The target was a bacterial nuclear transport factor 2 family protein.

Target sequence: MSTRCSELESIRQIIDLYIDGVRHGKVASLQQAFHPQASMFGWMGSNLFVTPIQGLYDYVASNPAPATSGEPTQFSITSIHVAGNSATVELAMDAYHAHDFYDCFQLLKIEDQWRIVSKLFHADPQTK

Starting minibinder sequence: MSEREELEKKKRDLEKAKRDHVRESKEYIRKNKASKEKLRELRDGKQKLKNDIRFTEILLEYLD

A model of the two together, with the target as the first chain:
Amino acid sequence: MSTRCSELESIRQIIDLYIDGVRHGKVASLQQAFHPQASMFGWMGSNLFVTPIQGLYDYVASNPAPATSGEPTQFSITSIHVAGNSATVELAMDAYHAHDFYDCFQLLKIEDQWRIVSKLFHADPQTK
Amino acid sequence: MSEREELEKKKRDLEKAKRDHVRESKEYIRKNKASKEKLRELRDGKQKLKNDIRFTEILLEYLD
Repeated sequence: MSTRCSELESIRQIIDLYIDGVRHGKVASLQQAFHPQASMFGWMGSNLFVTPIQGLYDYVASNPAPATSGEPTQFSITSIHVAGNSATVELAMDAYHAHDFYDCFQLLKIEDQWRIVSKLFHADPQTK
Repeated sequence: MSEREELEKKKRDLEKAKRDHVRESKEYIRKNKASKEKLRELRDGKQKLKNDIRFTEILLEYLD
């Protein structure tokens, strides 16, 4: 396996921690995926979020997880791009709290560990 | 077998696994009253296979 493929595998593991954290409401998994100084930006319908990543943890802790509520939340990896110690990932998350999300993550490799430093998203309310 | 050939085989195997999973899921649902938990499990399994296929495609892209 090439060195580039090894970096992609490591980044995939970070994205899997995000997916697991959201699906099951596991803040600890999210904290392993995100850098402590990460931020979240986006529109959830008409509601604007511009917050430190703690805002995501607070949201997840305060709302039912899909694994508990039965909401049919689905995740689709769209792209992963790596440039040295920087990367971007695009991920669709459908049917999360009656919204369809498109997430754009930015990651850095710091001390040989990949971490998400930014989540930029747009989420539309589902019509059905 | 080259790294590319290994990844192409992995992609074909995953595509077959996804087709089998979809077929088996439909059969299970037709024959059983599936719980909310089981329906979620089947859906999550399909989605994981879909993401594994996409990830394998991304790996192949990086070899070119």

All structures and binding outcomes here were predicted by computer, not measured.

Judged against the starting design, the first incumbent, Q47R+Y62W conferred greatly diminished predicted binding. In the binder's second helix, Gln47 had hydrogen-bonded to the target's Phe75 backbone and Ser76, and Tyr62 to the backbone of target Ile80 and Val82. Both replacements added bulk, but the candidate had no reliable modelled position to reveal whether either clashed.

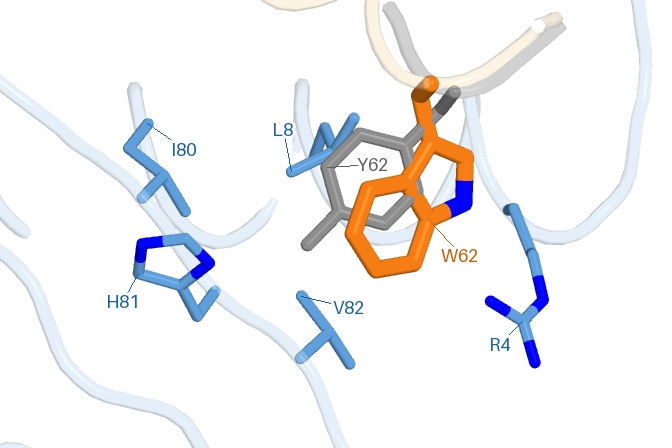
Y62W beside target Arg4, Leu8, Ile80 and Val82, with the old side chain gray, the new one orange and target residues blue. Each close-up shows one of several predicted models, with close polar atoms joined by dashes; the text follows the consensus of the predictions, so the two can differ.

In the E3T+F55Y variant, predicted recognition of the target was far poorer. Binder Glu3, in the first helix, had touched target Met1 and Ser2, while Phe55 had nestled among target Leu8, Glu9, Arg12 and Ile80. Burying a tyrosine hydroxyl there could be costly, though no trustworthy complex emerged to test that idea.

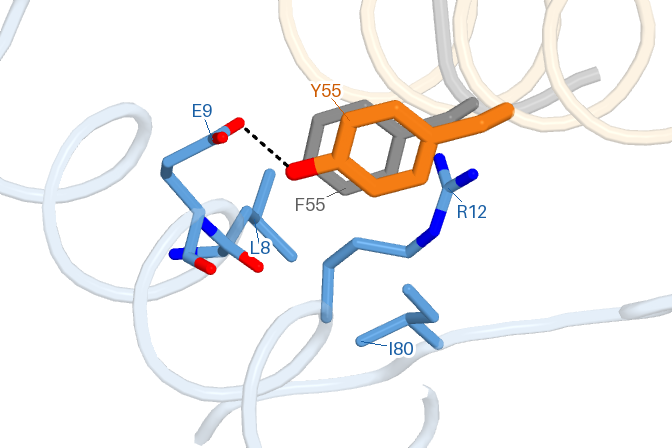
F55Y with target Leu8, Glu9, Arg12 and Ile80.

Within the binder, R43L+Y62M hardly altered the predicted affinity, and the incumbent stayed. Leu43 only grazed target Pro72 and Gln74, where arginine had rested. Met62 kept tyrosine's packing against target Arg4 and Leu8 without its hydrogen bonds, suggesting that those bonds were dispensable.

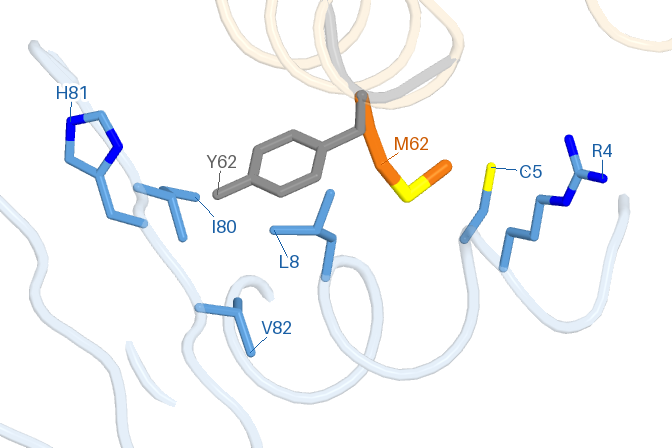
Y62M with target Arg4, Leu8, Ile80 and Val82.

The computed verdict on N51S+Y62E was sharply reduced binding. Binder Asn51 had hydrogen-bonded to the backbone of target Phe75 and Ile77, a span serine may be too short to bridge, and Glu62 brought charge to a position beside target Leu8. The candidate's placement was too uncertain to separate these explanations.

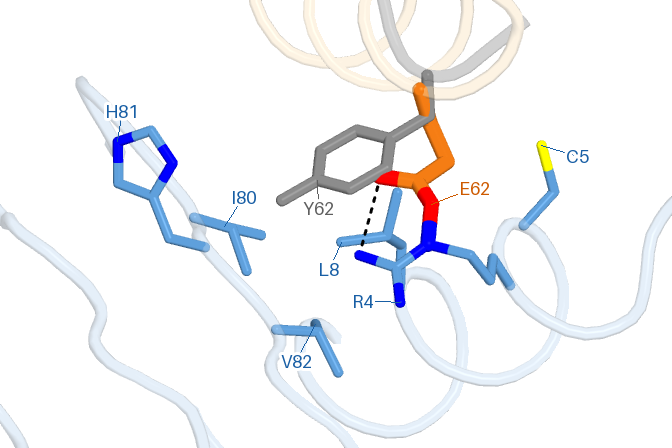
Y62E with target Arg4, Leu8, Ile80 and Val82.

Here L42F+D44S lowered predicted binding. Binder position 42 made no lasting target contact with either side chain. Asp44 had formed a salt bridge with target Arg23, whereas the small Ser44 engaged nothing steadily. Losing touch with that arginine may have mattered, as might the extra bulk at 42.

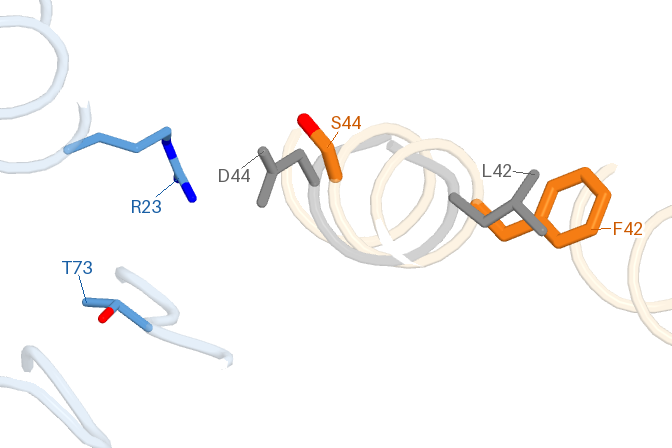
D44S and L42F with target Arg23 and Thr73.

What A34P+Q47N did to modelled binding was strengthen it greatly, and this candidate became the incumbent. The shorter Asn47 still lay against target Gln74 and Phe75 and bonded to the latter's backbone, but traded a hydrogen bond to target Ser76 for one to Arg23. Binder Lys50 now leaned on that serine. Pro34 made no steady target contact but may have stiffened its loop, so the credit could not be divided.

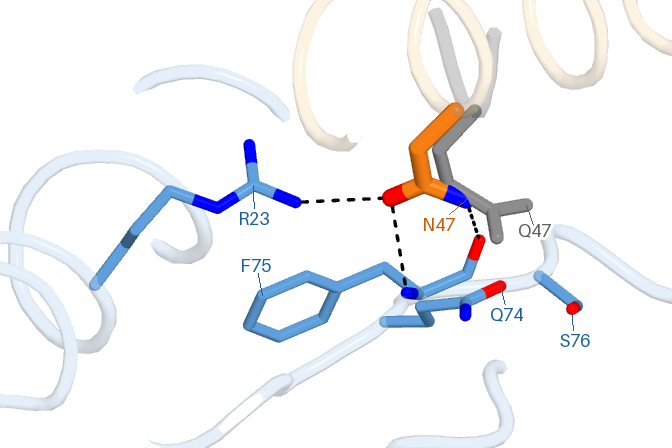
Q47N with target Arg23, Gln74, Phe75 and Ser76.

Judged against this new incumbent, R54I+L63Q conferred much weaker predicted binding. Binder Ile54 still touched target Ile77, but arginine's hydrogen bond to the target's Thr78 backbone was gone, and binder Lys50 and Ile58 lost contacts along the same strand. Gln63, like leucine, merely brushed the target. A looser hold on the strand was a plausible cause.

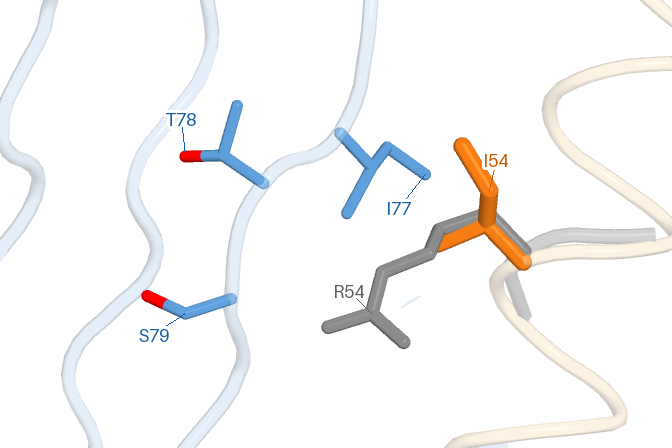
R54I with target Ile77, Thr78 and Ser79.

In the R54Y+Y62N variant, modelled recognition was poorer. Binder Tyr54 hydrogen-bonded to the backbone of target Thr78 and Ser79, while Asn62 exchanged tyrosine's backbone bonds for one to target Arg4. Meanwhile, binder Ile58 came away from target Ser79 and Ile80. The new polar contacts apparently did not repay the lost packing.

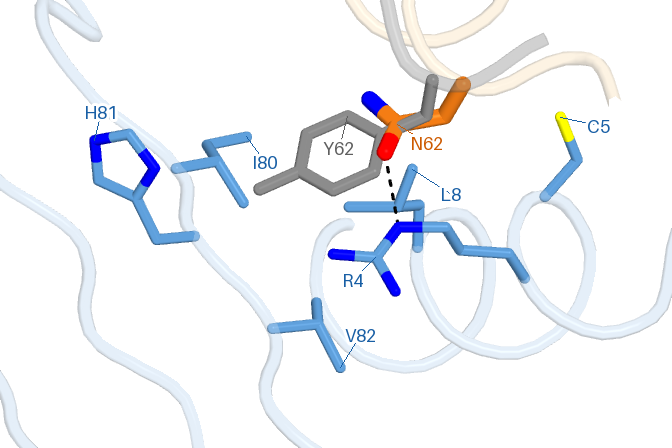
Y62N with target Arg4, Leu8, Ile80 and Val82.

Within the binder, R40M+D44N increased the predicted affinity, and both replacements were carried forward. Met40 stayed against target Ala67 without arginine's backbone hydrogen bond, and Asn44 stayed against target Arg23 without aspartate's salt bridge. These contacts did not explain the gain, although exposed polar interactions often contribute little because water competes for them.

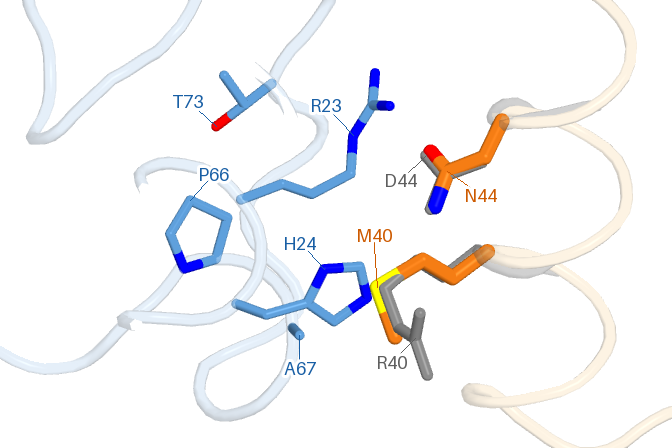
R40M and D44N with target Arg23, Pro66 and Ala67.

The predicted verdict on F55Y+L59M was heavily reduced binding. Binder Met59 preserved leucine's contacts with target Cys5 and Leu8. Tyr55, however, retained only target Arg12 and Ile80, losing Leu8 and Glu9. With tyrosine at 55 now in two poor candidates, its hydroxyl seemed ill suited to this partly nonpolar site.

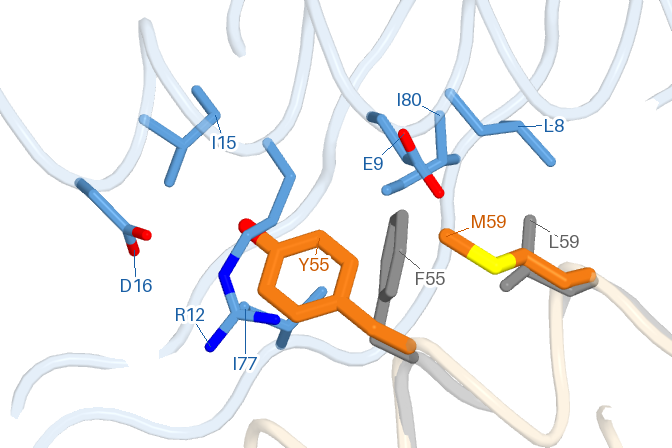
F55Y and L59M with target Leu8, Glu9, Arg12 and Ile80.

Here L59M+Y62A raised computed binding, giving a new incumbent. The flexible Met59 reached target Glu9 as well as Cys5 and Leu8. Ala62 gave up tyrosine's contacts with target Leu8, Ile80 and Val82, but touched target Arg4 and hydrogen-bonded to it through its own backbone. Binder Leu63 also settled against target Cys5, so removing the ring perhaps let the helix end sit closer. The presence of Met59 in this gain cast further suspicion on Tyr55 in the previous candidate.

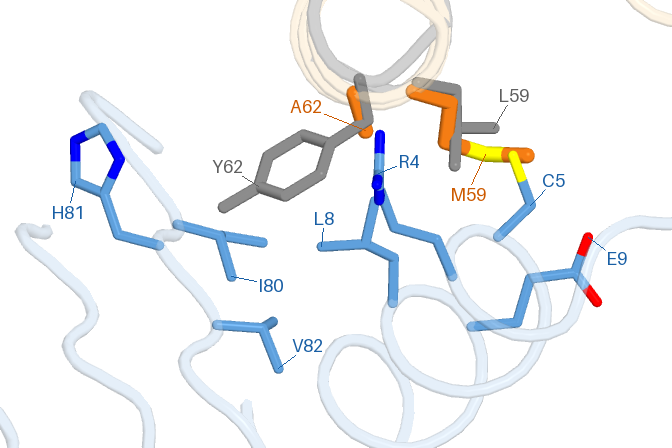
Y62A and L59M with target Arg4, Cys5, Leu8 and Glu9.

What I58F+L63F did to predicted binding was weaken it severely. Binder Ile58 had bridged Leu8 on the target's helix and Ser79 and Ile80 on its strand, but Phe58 touched only the strand. Binder Arg54 also lost its hold on target Ile77 and Thr78, while Phe63 kept leucine's contact with target Cys5. The ring at 58 probably fitted the space poorly.

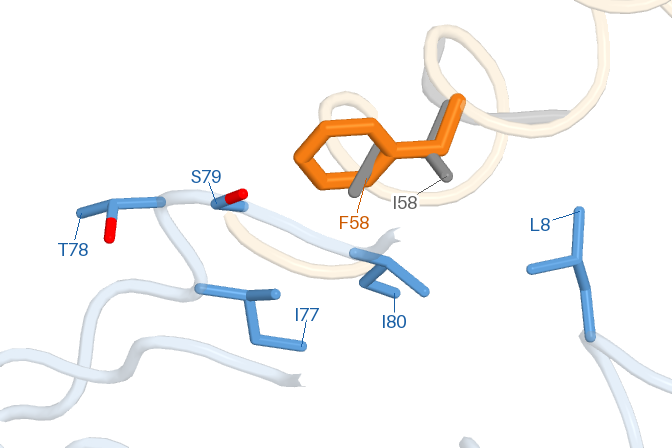
I58F with target Leu8, Ile77, Thr78, Ser79 and Ile80.

Judged against the incumbent, N51H+I58M conferred far weaker computed binding, and the binder could not be placed with confidence. Histidine might not reproduce binder Asn51's bonds to the target backbone, and methionine lacks the compact, branched shape that Ile58 had set against target Leu8 and Ile80. Either could have been responsible.

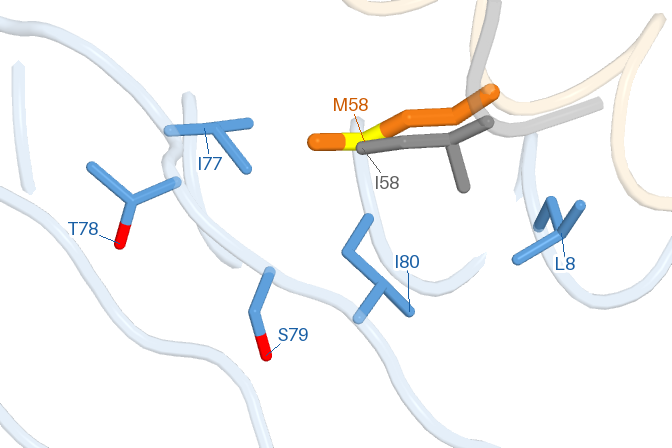
I58M with target Leu8, Ser79 and Ile80.

In the R43P+R54M variant, predicted recognition was much poorer. Binder Pro43 lost arginine's contact with target Pro72, and proline tends to distort a helix. Met54 scarcely reached target Ile77 and Thr78 and made no hydrogen bond there. Binder Lys50 also lost its bond to the target's Phe75 backbone, suggesting a wider loosening along the strand.

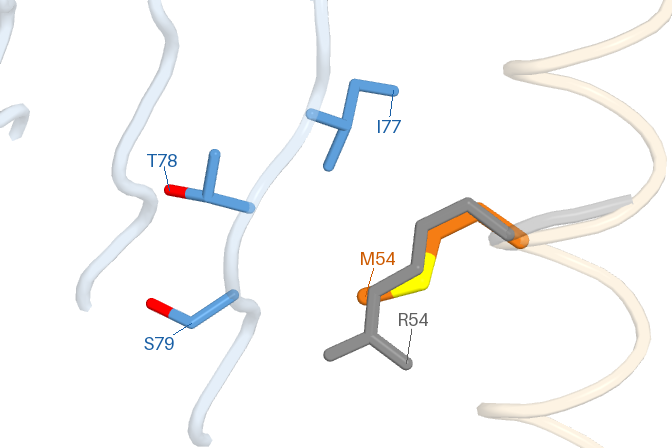
R54M with target Ile77, Thr78 and Ser79.

Within the binder, N47L+N51H greatly decreased the modelled affinity. Leu47 touched only target Gln74, and His51 only target Ile77. The asparagines' hydrogen bonds to target Arg23 and the Phe75 and Ile77 backbone all vanished, as did those of binder Lys50. An amide can both donate and accept hydrogen bonds, which probably explains why asparagine suited this exposed strand.

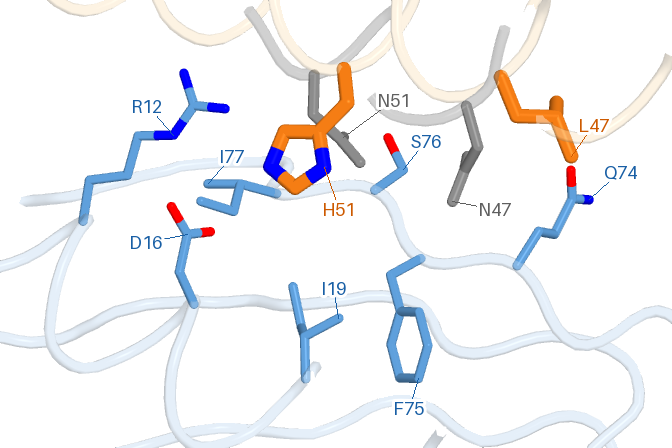
N51H and N47L with target Gln74, Phe75, Ser76 and Ile77.

The computed verdict on N44E+D52W was greatly reduced binding. Binder Glu44 gained a salt bridge with target Arg23, while Trp52 replaced aspartate's salt bridge to target Arg12 with simple packing. The two ion pairs were evidently not interchangeable, or the bulky indole carried its own cost.

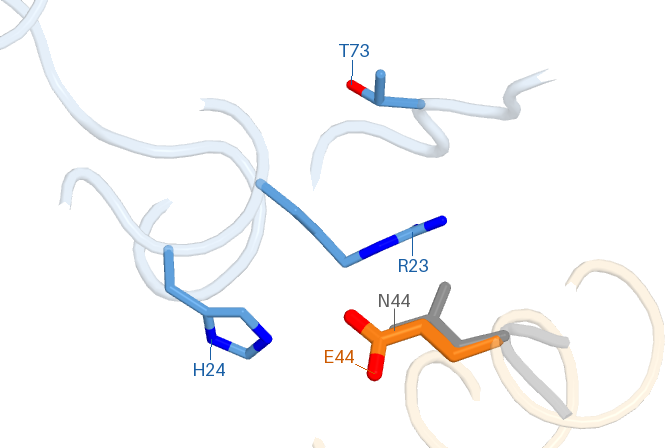
N44E with target Arg23, His24 and Thr73.

Here M40E+D52Q lowered predicted binding steeply. Binder Glu40 left target Ala67 and only skimmed the target loop from Gly70 to Pro72. Neutral Gln52 held no steady contact, and binder Lys50 and Met59 each lost an interaction. The salt bridge to target Arg12 had again disappeared in a poor candidate, supporting a role for Asp52 without isolating it.

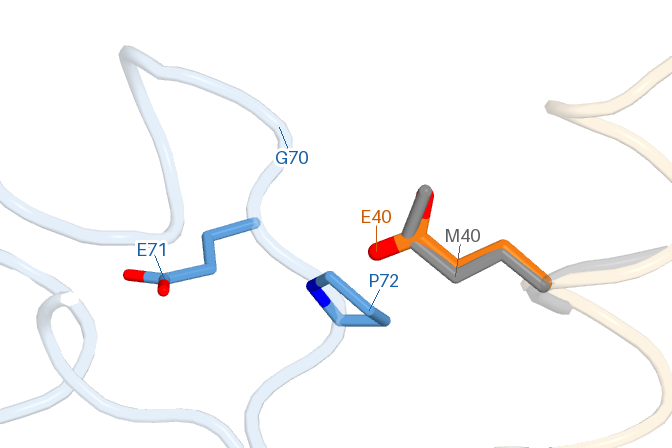
M40E with target Gly70, Glu71 and Pro72, the old binder overlaid on the new pose.

What N44D+M59I did to modelled binding was weaken it. Binder Asp44 restored the salt bridge with target Arg23, but the shorter Ile59 touched only target Cys5, losing Leu8 and Glu9. Binder Glu3 and Leu63 also lost packing near the start of the target chain. Once more, an ion pair at 44 seemed unable to offset losses elsewhere.

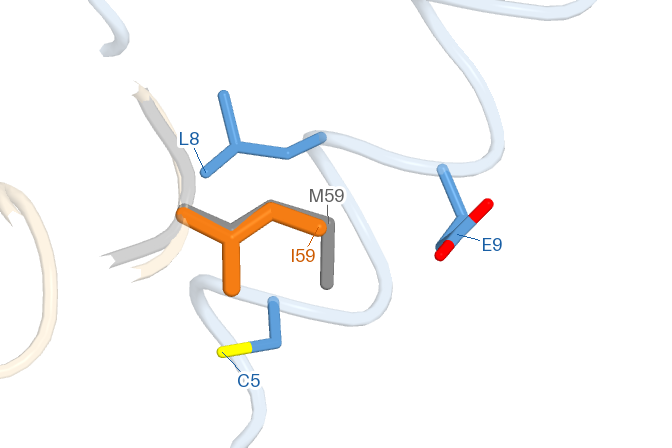
M59I with target Cys5, Leu8 and Glu9.

Judged against the incumbent, N47L+A62L conferred greatly diminished predicted binding, with no dependable complex to inspect. Leucine's side chain could not supply binder Asn47's hydrogen bonds to target Arg23 and Phae75, and Leu62 added bulk beside target Arg4. Since larger residues had been tolerated at 62, the loss of the amide was the likelier, though unproven, cause.

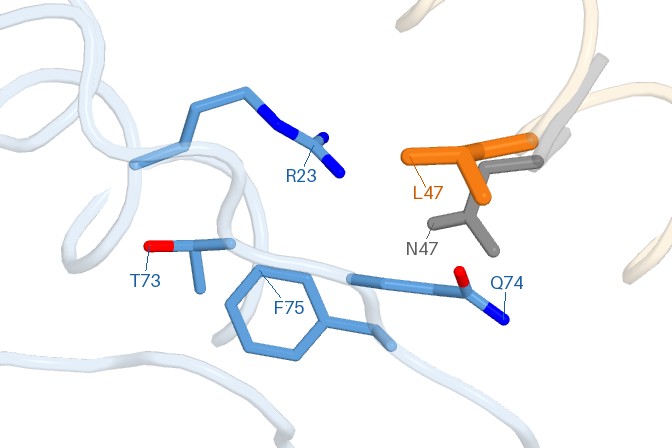
N47L with target Arg23, Gln74 and Phe75.

The best design overall carried A34P+R40M+D44N+Q47N+L59M+Y62A. It had a confidently modelled interface and was predicted to bind far better than the starting design.

Final sequence: MSEREELEKKKRDLEKAKRDHVRESKEYIRKNKPSKEKLMELRNGKNKLKNDIRFTEIMLEALD

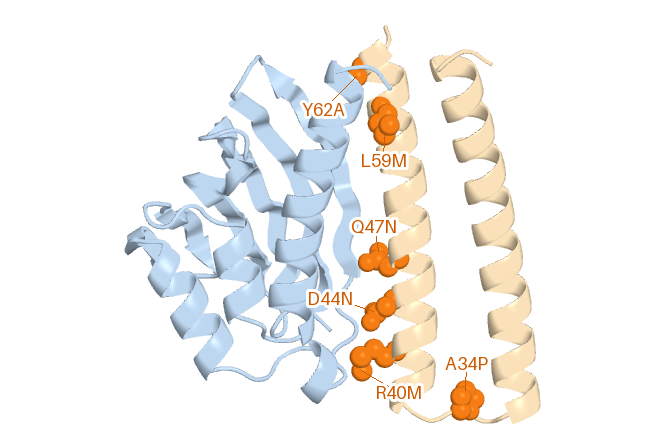
The final complex, with the target pale blue, the binder pale orange and side chains that differ from the start as orange spheres.

Taken together, the predictions favored a binder helix that was polar along the target's strand and nonpolar against the target's first helix. On the polar side, they favored asparagine at binder positions 47 and 51, with Lys50 and Arg54, to hydrogen-bond with the target from Phe75 to Thr78. Asp52 supplied a negative charge for target Arg12, whereas neutral Asn44 sufficed beside target Arg23, with Met40 resting on target Ala67.

On the nonpolar side, they favored binder Phe55 and Ile58 against target Leu8 and Ile80, and a long, flexible Met59 across target Cys5, Leu8 and Glu9. Position 62 needed no ring, and alanine served in the best design. Because replacements came in pairs, these preferences remained inferences. The predictions argued against a hydroxyl at 55, a ring at 58, a short branched residue at 59, proline within the binding helix, removing the charge at 52, and giving up the hydrogen-bonding side chains at 47, 51 or 54.